# Mutating a nanobody against a bacterial methyltransferase

A histidine sits just past the end of a helix in this bacterial SAM-dependent methyltransferase, at the start of a polar loop. Nearby lie strands bearing leucine, valine and glutamine side chains. This patch was the site for a 125-residue nanobody design.

Target sequence: MPTSPKVKRQLLHILSHNEIQGTIYELGSGWGTLAFALAQRFPKCRIIAYENSLVPYIYSQIYKLVIKTENLHIKQENFFNAPLSKADVIVCYLSPNIMACLQPKLESELRQGTLVLTNTFALPSWIPQQTVEVEDLYGTKIYIYLNQNKI

Starting nanobody: EVQLVESGGGLVQPGGSLRLSCAASGVTFSPNYMGWFRQAPGKGREFVATHEIKGGSSRTNYADSVKGRFTISRDNAGNSVYLQMNSLRAEDTAVYYCLFFAIYDDEGVTVYTYWGQGTQVTVSS

In silico complex, binder last:
């Protein structure tokens, strides 16, 4: 699902004071609007975007050739099959059912201390460090999590 | 530019003690979350301890594996964080990283996340 322009700006603003030199994963990048923005904003950062749907994937790969984003890597694959252990930041906009399935994968694979930003839908049993309401018509919420306190 | 520098690591015998320090430079914010994480060879990064300020109150949290042995503290200015490690065990051998984390809402919500470069702790007889 595509990220709205207001939500995209808010996500970029949330991260604006960090010089991220690691890896940002976008799970379900769709047409790539957020993935490209992340790649341009954080040129020292590696952006890995997963999109399983063929048409959005092809569109984003063609657009990548035009934009010349060498730090962006778009993969057509199911992100449930991808290792997440190298992520420094996770960004996603996924349905509640998919968020519920994603939570155990994050718990088993993410390094502790990894930042997770979710658009609209929360991880069902994680407590966010902060919830941000976007000033749009829907009052869209962004949930900010720090993966911590796990043994 | 914000930089976090860990110090105080080294080689110690089992049962010994070390005190880790993390000093921040270039900081224009007061972090409301400081923590220590560690990574042993061939393992994932794991949580050790946090010092959190919320609503004017402070709270510390510890991983179960270090409770009662490790103590986190911070200086009055809030730009340095410490980890007192007592009764060290071989399993505590790792690179220790500090984290400064803050969320502010002054021109919209922003997150500040900074990691140190790490300091080696080795517990060996």
């Amino acid at each position: 699902m595509p990220t709205s322009p207001k939500v995209k700006r808010q996500l970029l603003h949330i991260l604006s004071h960090n010089e991220i030199q690691g890896t940002i994963y976008e799970l379900g990048s769709g047409w790539g609007t957020l993935a490209f923005a992340l790649a341009q904003r954080f040129p020292k950062c590696r952006i890995i975007a997963y999109e399983n749907s063929l048409v959005p994937y092809i569109y984003s790969q063609i657009y990548k050739l035009v934009i010349k984003t060498e730090n962006l890597h778009i993969k057509q694959e199911n992100f449930f099959n991808a290792p997440l252990s190298k992520a420094d930041v996770i960004v996603c906009y996924l349905s509640p059912n998919i968020m519920a399935c994603l939570q155990p994968k994050l718990e088993s694979e993410l390094r502790q201390g990894t930042l997770v930003l979710t658009n609209t839908f929360a991880l069902p049993s994680w407590i966010p460090q902060q919830t941000v309401e976007v000033e749009d018509l829907y009052g869209t919420k962004i949930y900010i999590y720090l993966n911590q306190n796990k043994i | 530019e914000v930089q976090l520098v860990e110090s105080g690591g080294g080689l110690v015998q089992p049962g010994g003690s070390l005190r880790l320090s993390c000093a921040a430079s270039g900081v224009t914010f007061s972090p409301n979350y400081m923590g220590w994480f560690r990574q042993a060879p061939g393992k994932g990064r794991e949580f050790v301890a946090t010092h959190e300020i919320k609503g004017g109150s402070s709270r510390t949290n510890y991983a179960d594996s270090v409770k009662g042995r490790f103590t986190i503290s911070r200086d009055n200015a809030g730009n340095s964080v410490y980890l007192q490690m007592n009764s060290l065990r071989a399993e505590d051998t790792a690179v220790y990283y500090c984290l400064f984390f803050a969320i502010y809402d002054d021109e919209g919500v922003t997150v500040y996340t900074y990691w140190g470069q790490g300091t080696q702790v080795t517990v060996s007889s």

All structures here were computed, and every verdict on binding is a prediction drawn from a modelled interface, with nothing measured. Residues are numbered sequentially along each chain, without an antibody numbering scheme. At each step a script mutated the parent, meaning the best design so far. The starting nanobody could not be placed on the target with confidence.

## Step 1: Leu99 to Tyr

Changing Leu99 to Tyr in the nanobody's CDR3 loop was predicted to be harmless, though no help either. Neither version had a reliable pose, so there were no contacts to compare and little to learn about the larger ring. The starting design remained the parent.

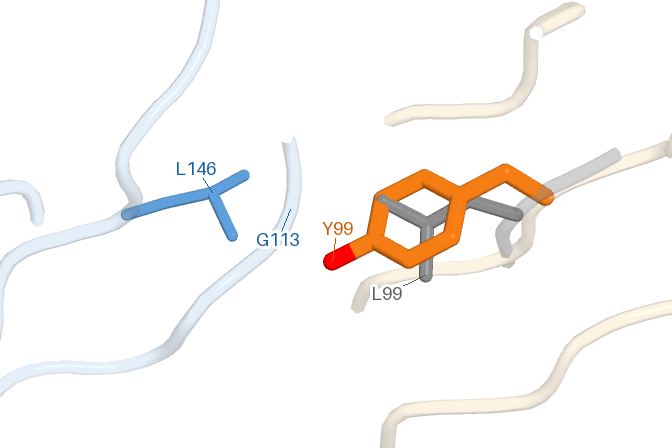
Leu99 to Tyr near target Gly113 and Leu146, with the old side chain in gray, the new one in orange and target residues in blue. Here and below, any dashes link polar atoms that lie close in one sampled model; the text goes by what most predictions agree on, which may be fewer bonds.

## Step 2: Val111 to Ile

Replacing Val111 with Ile, also in CDR3, was predicted to improve binding, and the variant became the parent. Where the valine design had no trustworthy placement, this one settled onto the target. Ile111 lay against target Ile14 and Leu15 in the helix and Leu115 on a strand. It also formed a backbone-to-backbone hydrogen bond with target Ile14 and a backbone hydrogen bond to target Asn18.

Isoleucine keeps valine's branch at the beta carbon and adds one carbon of reach. That may have been enough to fill the hydrophobic space between helix and strand while holding the backbone in position.

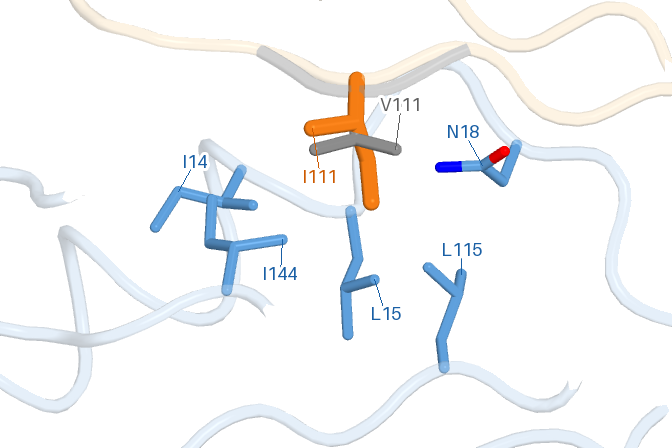
Val111 to Ile among target Ile14, Leu15, Asn18, Leu115 and Ile144.

## Step 3: Val109 to Ser and Thr113 to Leu

Predicted affinity was much lower when CDR3 Val109 became Ser and Thr113 became Leu. In the parent, Val109 rested on target Val132, and the backbone of Thr113 hydrogen-bonded to target Asn18. The double mutant had no dependable pose and was dropped.

Serine is small and polar, a poor substitute in a contact between valines, while leucine changes both the shape and the polarity of threonine. Either mutation, or both, could have been responsible.

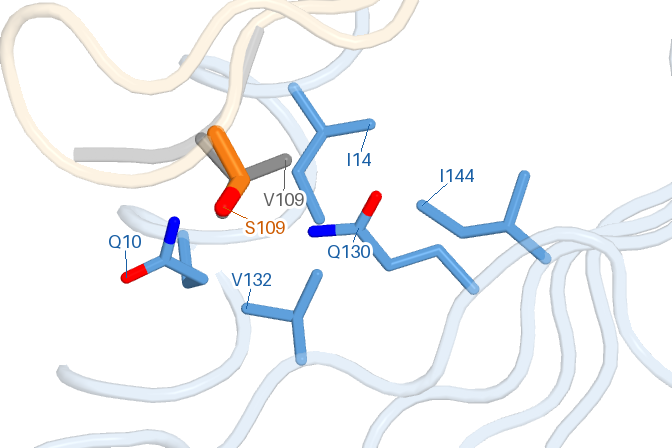
Val109 to Ser, with target Gln10, Ile14, Gln130, Val132 and Ile144.

## Step 4: Leu99 to Tyr

On the Ile111 parent, Leu99 to Tyr was predicted to be very harmful. Leu99 had been in contact with target Leu146, and with tyrosine there the complex could no longer be modelled confidently. A long ring tipped with a hydroxyl may have suited this nonpolar spot poorly.

The same mutation had looked neutral in step 1, when there was no established interface to lose. Leucine stayed.

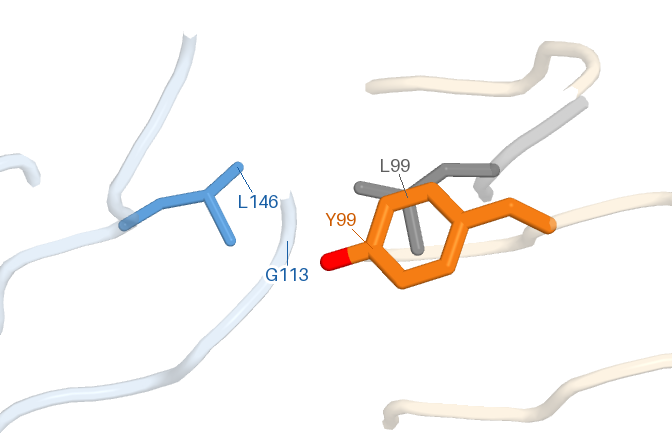
Leu99 to Tyr beside target Gly113 and Leu146.

## Step 5: Tyr112 to Lys

Swapping CDR3 Tyr112 for Lys was predicted to diminish binding sharply. The tyrosine had leaned against target His17, the histidine just beyond the helix, whereas the lysine variant found no convincing placement. A flexible, positively charged chain probably could not replace the flat surface that tyrosine offered the histidine ring. The parent was kept.

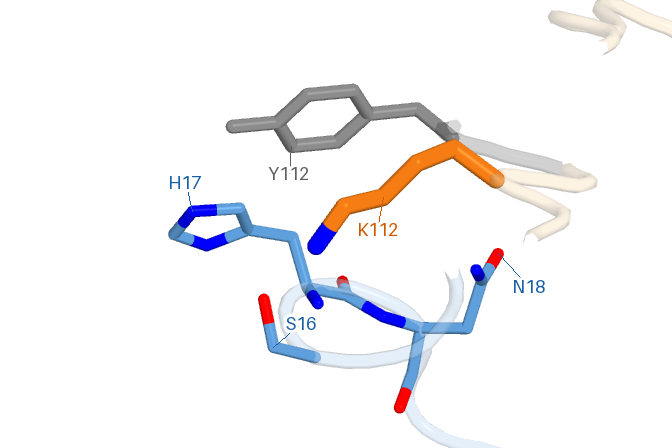
Tyr112 to Lys, laid onto the earlier design's pose, with target Ser16, His17 and Asn18.

## Step 6: Phe101 to Tyr

The modelled interaction got far weaker with Tyr in place of CDR3 Phe101. The phenylalanine had touched target Leu115 and Gln129 on the strands, and the mutant's pose was too uncertain to read. The only addition was a hydroxyl, which may have crowded the site or been buried without a hydrogen-bonding partner. Phenylalanine was retained.

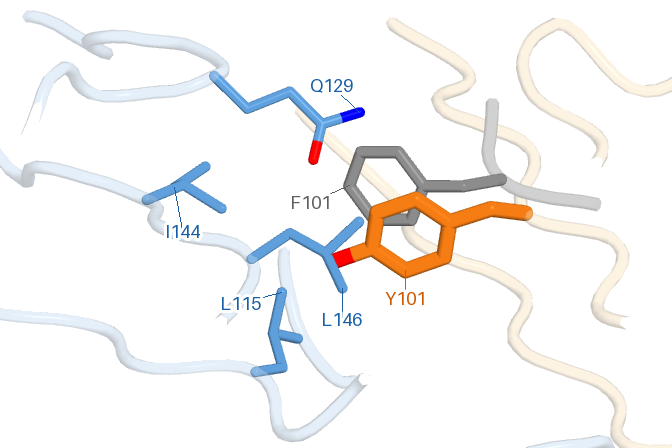
Phe101 to Tyr among target Leu115, Gln129, Ile144 and Leu146.

## Step 7: Ile111 to Leu

Turning Ile111 into its isomer Leu was predicted to impair binding. The model no longer supported a definite pose, leaving no counterpart to isoleucine's contacts with target Ile14, Leu15, Asn18 and Leu115.

Leucine has the same volume but branches one carbon farther out. Since the shorter valine had also fared worse, the position seemed to need both isoleucine's length and its early branch. Ile111 stayed.

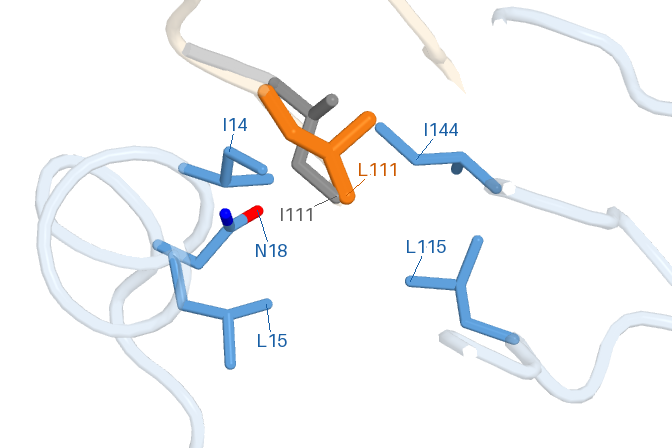
Ile111 to Leu, with target Ile14, Leu15, Asn18, Leu115 and Ile144.

## Step 8: Tyr112 to Phe

Predicted affinity was lower with Tyr112 changed to Phe. Although phenylalanine preserved the ring that had met target His17, the variant could not be positioned reliably and was set aside.

The penalty was smaller than with lysine, which suggested that both ring and hydroxyl mattered. The parent's contact with His17 did not explain what the hydroxyl contributed.

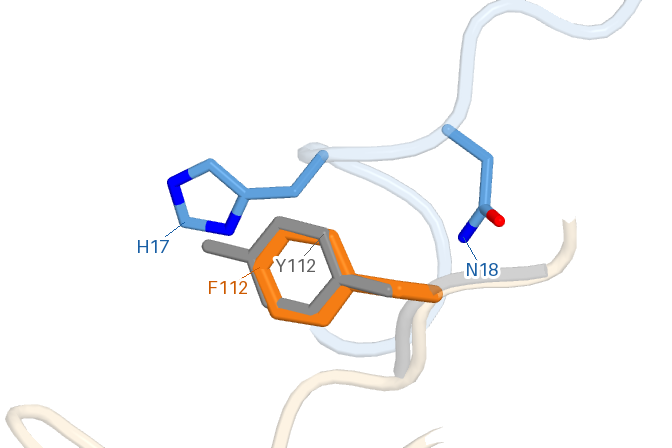
Tyr112 to Phe next to target His17 and Asn18.

## Step 9: Thr113 to Trp

Mutating CDR3 Thr113 to Trp was predicted to boost binding greatly, and this design became the parent. Threonine had supplied only a backbone hydrogen bond to target Asn18. Tryptophan kept that bond, spread across target Asp88, Val89 and Leu115, and hydrogen-bonded to the backbone of target Gly113. Its indole combines a broad nonpolar face with an NH donor, a likely match for a surface where hydrophobic side chains adjoin exposed backbone.

The neighbours shifted too. Nanobody Phe101 exchanged target Leu115 for Leu146, and nanobody Tyr114 gained a hydrogen bond to the backbone of target His17. Framework Phe47 lost touch with target Gln148.

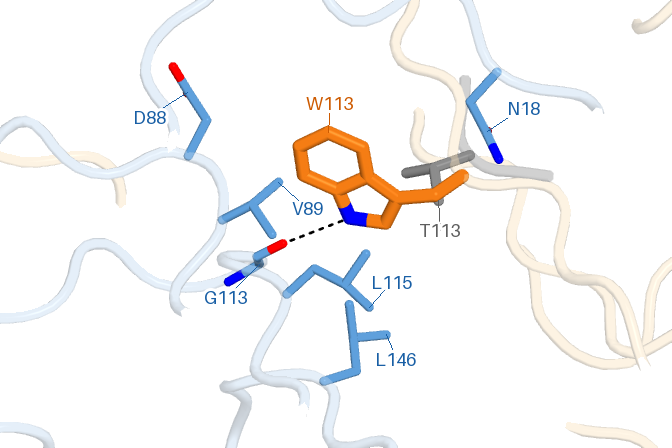
Thr113 to Trp among target Asn18, Asp88, Val89, Gly113, Leu115 and Leu146.

## Step 10: Thr110 to Val

Substituting Val for CDR3 Thr110 left predicted affinity about where it was. Both side chains sat against target His13 and His17. They are nearly the same shape, so threonine's hydroxyl appeared dispensable.

Elsewhere, nanobody Asp106 gained hydrogen bonds to those histidines, while nanobody Tyr112 lost one it had by then formed with His17. These changes may have offset each other. The parent kept its threonine.

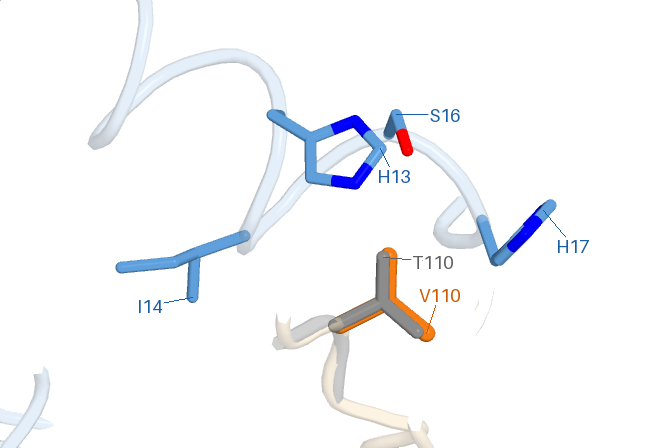
Thr110 to Val, with target His13, Ile14, Ser16 and His17.

## Step 11: Leu99 to Phe and Phe101 to Met

Together, Leu99 to Phe and Phe101 to Met were predicted to be harmful. Phe99 still reached target Leu146, as leucine had. Met101 kept the contact with target Gln129 but gave up Leu146.

Farther along CDR3, Ile111 lost target Leu15 and Leu115, along with its backbone hydrogen bond to Asn18. Nanobody Trp113 picked up contacts with target Leu15 and Asn18, and Phe47 regained target Gln148, apparently without making up the difference. The loosening around Ile111 was a plausible cause, but it could not be assigned to either mutation alone. Neither was carried forward.

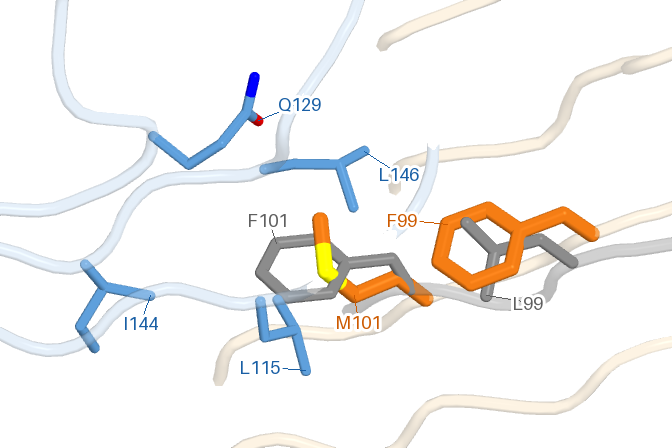
Leu99 to Phe and Phe101 to Met near target Leu115, Gln129, Ile144 and Leu146.

## Step 12: Leu99 to Ala

Trimming Leu99 to Ala made the modelled interaction much weaker. Leucine had reached target Leu146, while the alanine variant had no credible pose. A lone methyl group may have left a gap against the target or withdrawn support from the base of CDR3. Taken with the tyrosine results, this pointed to a medium-sized nonpolar side chain, and Leu99 remained.

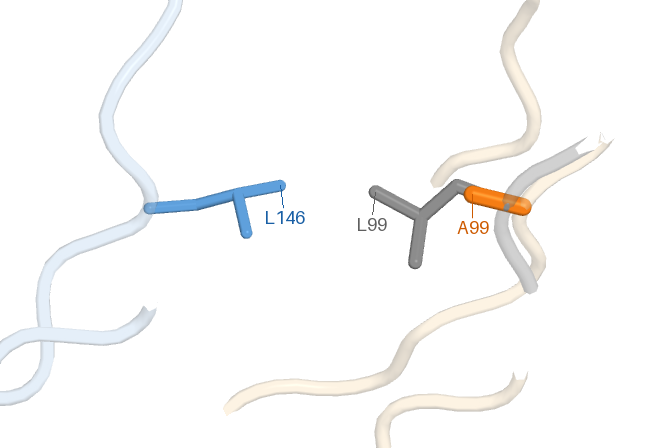
Leu99 to Ala, laid onto the earlier design's pose, beside target Leu146.

## Step 13: Tyr114 to Leu

Exchanging CDR3 Tyr114 for Leu was predicted to be harmless, with no real gain. Tyrosine had hydrogen-bonded to the backbone of target His17 and rested on Asn18, and leucine only grazed them. Nanobody Thr110 gained a hydrogen bond to His17, while framework Arg45 lost its backbone-to-backbone bond with target Gln112.

Tyr114 stayed in the parent, though its contacts seemed replaceable. A visible hydrogen bond need not be one that the prediction depends on.

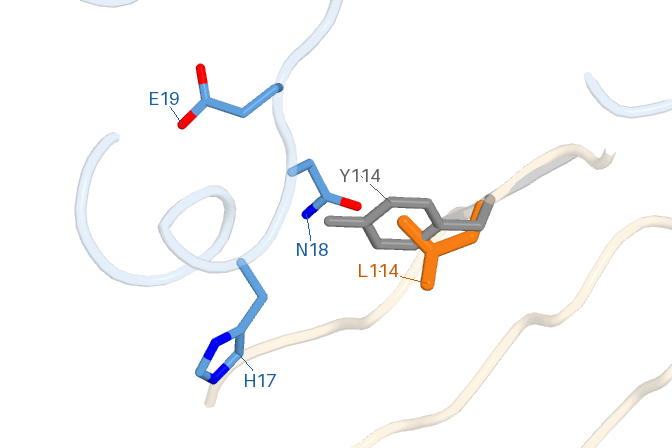
Tyr114 to Leu, with target His17, Asn18 and Glu19.

## Step 14: Tyr33 to Ile and Glu52 to Arg

Changing Tyr33 to Ile in CDR1 and Glu52 to Arg in CDR2 was predicted to be helpful, and both mutations passed into the new parent. Tyr33 had contacted target Leu146 and Gln148, hydrogen-bonding to the latter, whereas Ile33 merely brushed target Gln129 and Leu146. Glu52 had scarcely reached Gln129, but Arg52 formed a hydrogen bond with it.

Nanobody Asp106 also gained hydrogen bonds to target His13 and His17. Meanwhile nanobody Phe47 lost contact with target Asn149, and Leu99 with target Leu146. Arginine's long, donor-rich side chain suits a glutamine partner, and the smaller isoleucine may have let the nanobody reseat, but neither mutation was tested alone.

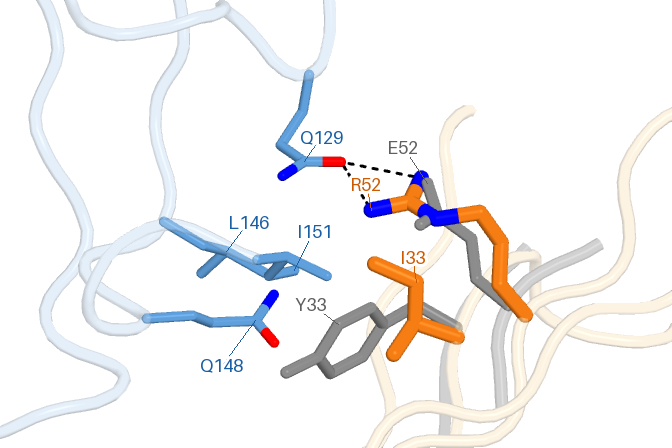
Tyr33 to Ile and Glu52 to Arg, with target Gln129, Leu146, Gln148 and Ile151.

## Step 15: Trp113 to Leu

Replacing Trp113 with Leu was predicted to impair binding severely, and the mutation was discarded. Tryptophan had covered target Asp88, Val89 and Leu115 and hydrogen-bonded to Asn18 and Gly113. With leucine, the nanobody's placement became uncertain.

Leucine has neither the indole's breadth nor its donor, so hydrophobicity alone appeared insufficient. Leu113 might also have contributed to the decline in step 3, although that parent was different.

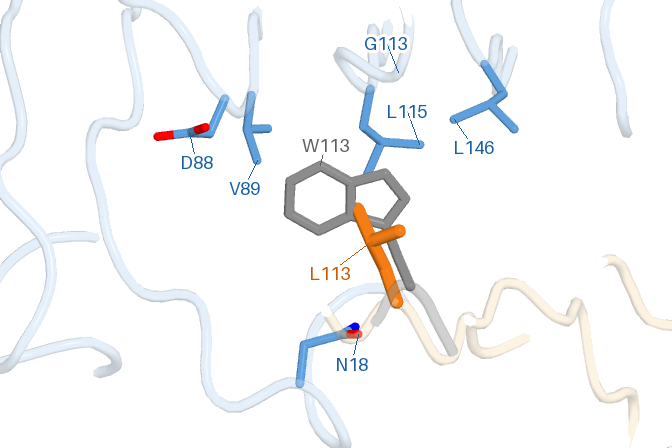
Trp113 to Leu among target Asn18, Asp88, Val89, Gly113, Leu115 and Leu146.

## The resulting nanobody

The best design was the one from step 14, carrying Tyr33 to Ile, Glu52 to Arg, Val111 to Ile and Thr113 to Trp. Its interface was modelled with confidence, and its predicted affinity was far higher than at the start.

Final nanobody: EVQLVESGGGLVQPGGSLRLSCAASGVTFSPNIMGWFRQAPGKGREFVATHRIKGGSSRTNYADSVKGRFTISRDNAGNSVYLQMNSLRAEDTAVYYCLFFAIYDDEGVTIYWYWGQGTQVTVSS

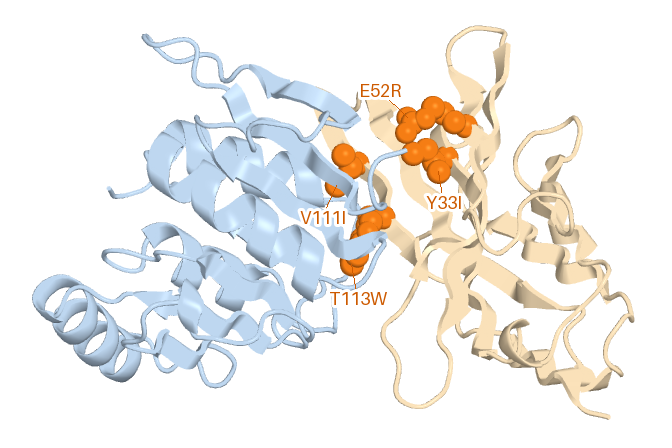
The whole final complex, with the target in pale blue, the nanobody in pale orange and side chains that differ from the start as orange spheres.

## What this target wants from a binder

The predictions favored an interface carried by CDR3. Binder position 111 did best with isoleucine, fitted against target Ile14, Leu15, Leu115 and Ile144, with its backbone bonded to Ile14 and Asn18. Position 113 did best with tryptophan, spanning target Asp88, Val89 and Leu115 and bonding to the backbone of Gly113. Between them, tyrosine was preferred at 112, against target His17.

Toward the strands, the models favored binder Phe101 against target Gln129 and Leu146, and leucine at 99, even though its direct contact had gone by the end. Binder Ile33 and Arg52 were supported as a pair, with the arginine bonding to Gln129. Binder Val109 met target Val132, and framework Phe37, Arg45, Phe47 and Trp115 gathered around target Gln112 and Gly113, but none of these was tested alone. Positions 110 and 114 tolerated valine and leucine, respectively.

The predictions argued against tyrosine at 99 or 101, alanine at 99, and lysine or phenylalanine at 112. They also disfavored leucine at 111 or 113, where a side chain apparently needed the right shape as well as a nonpolar surface.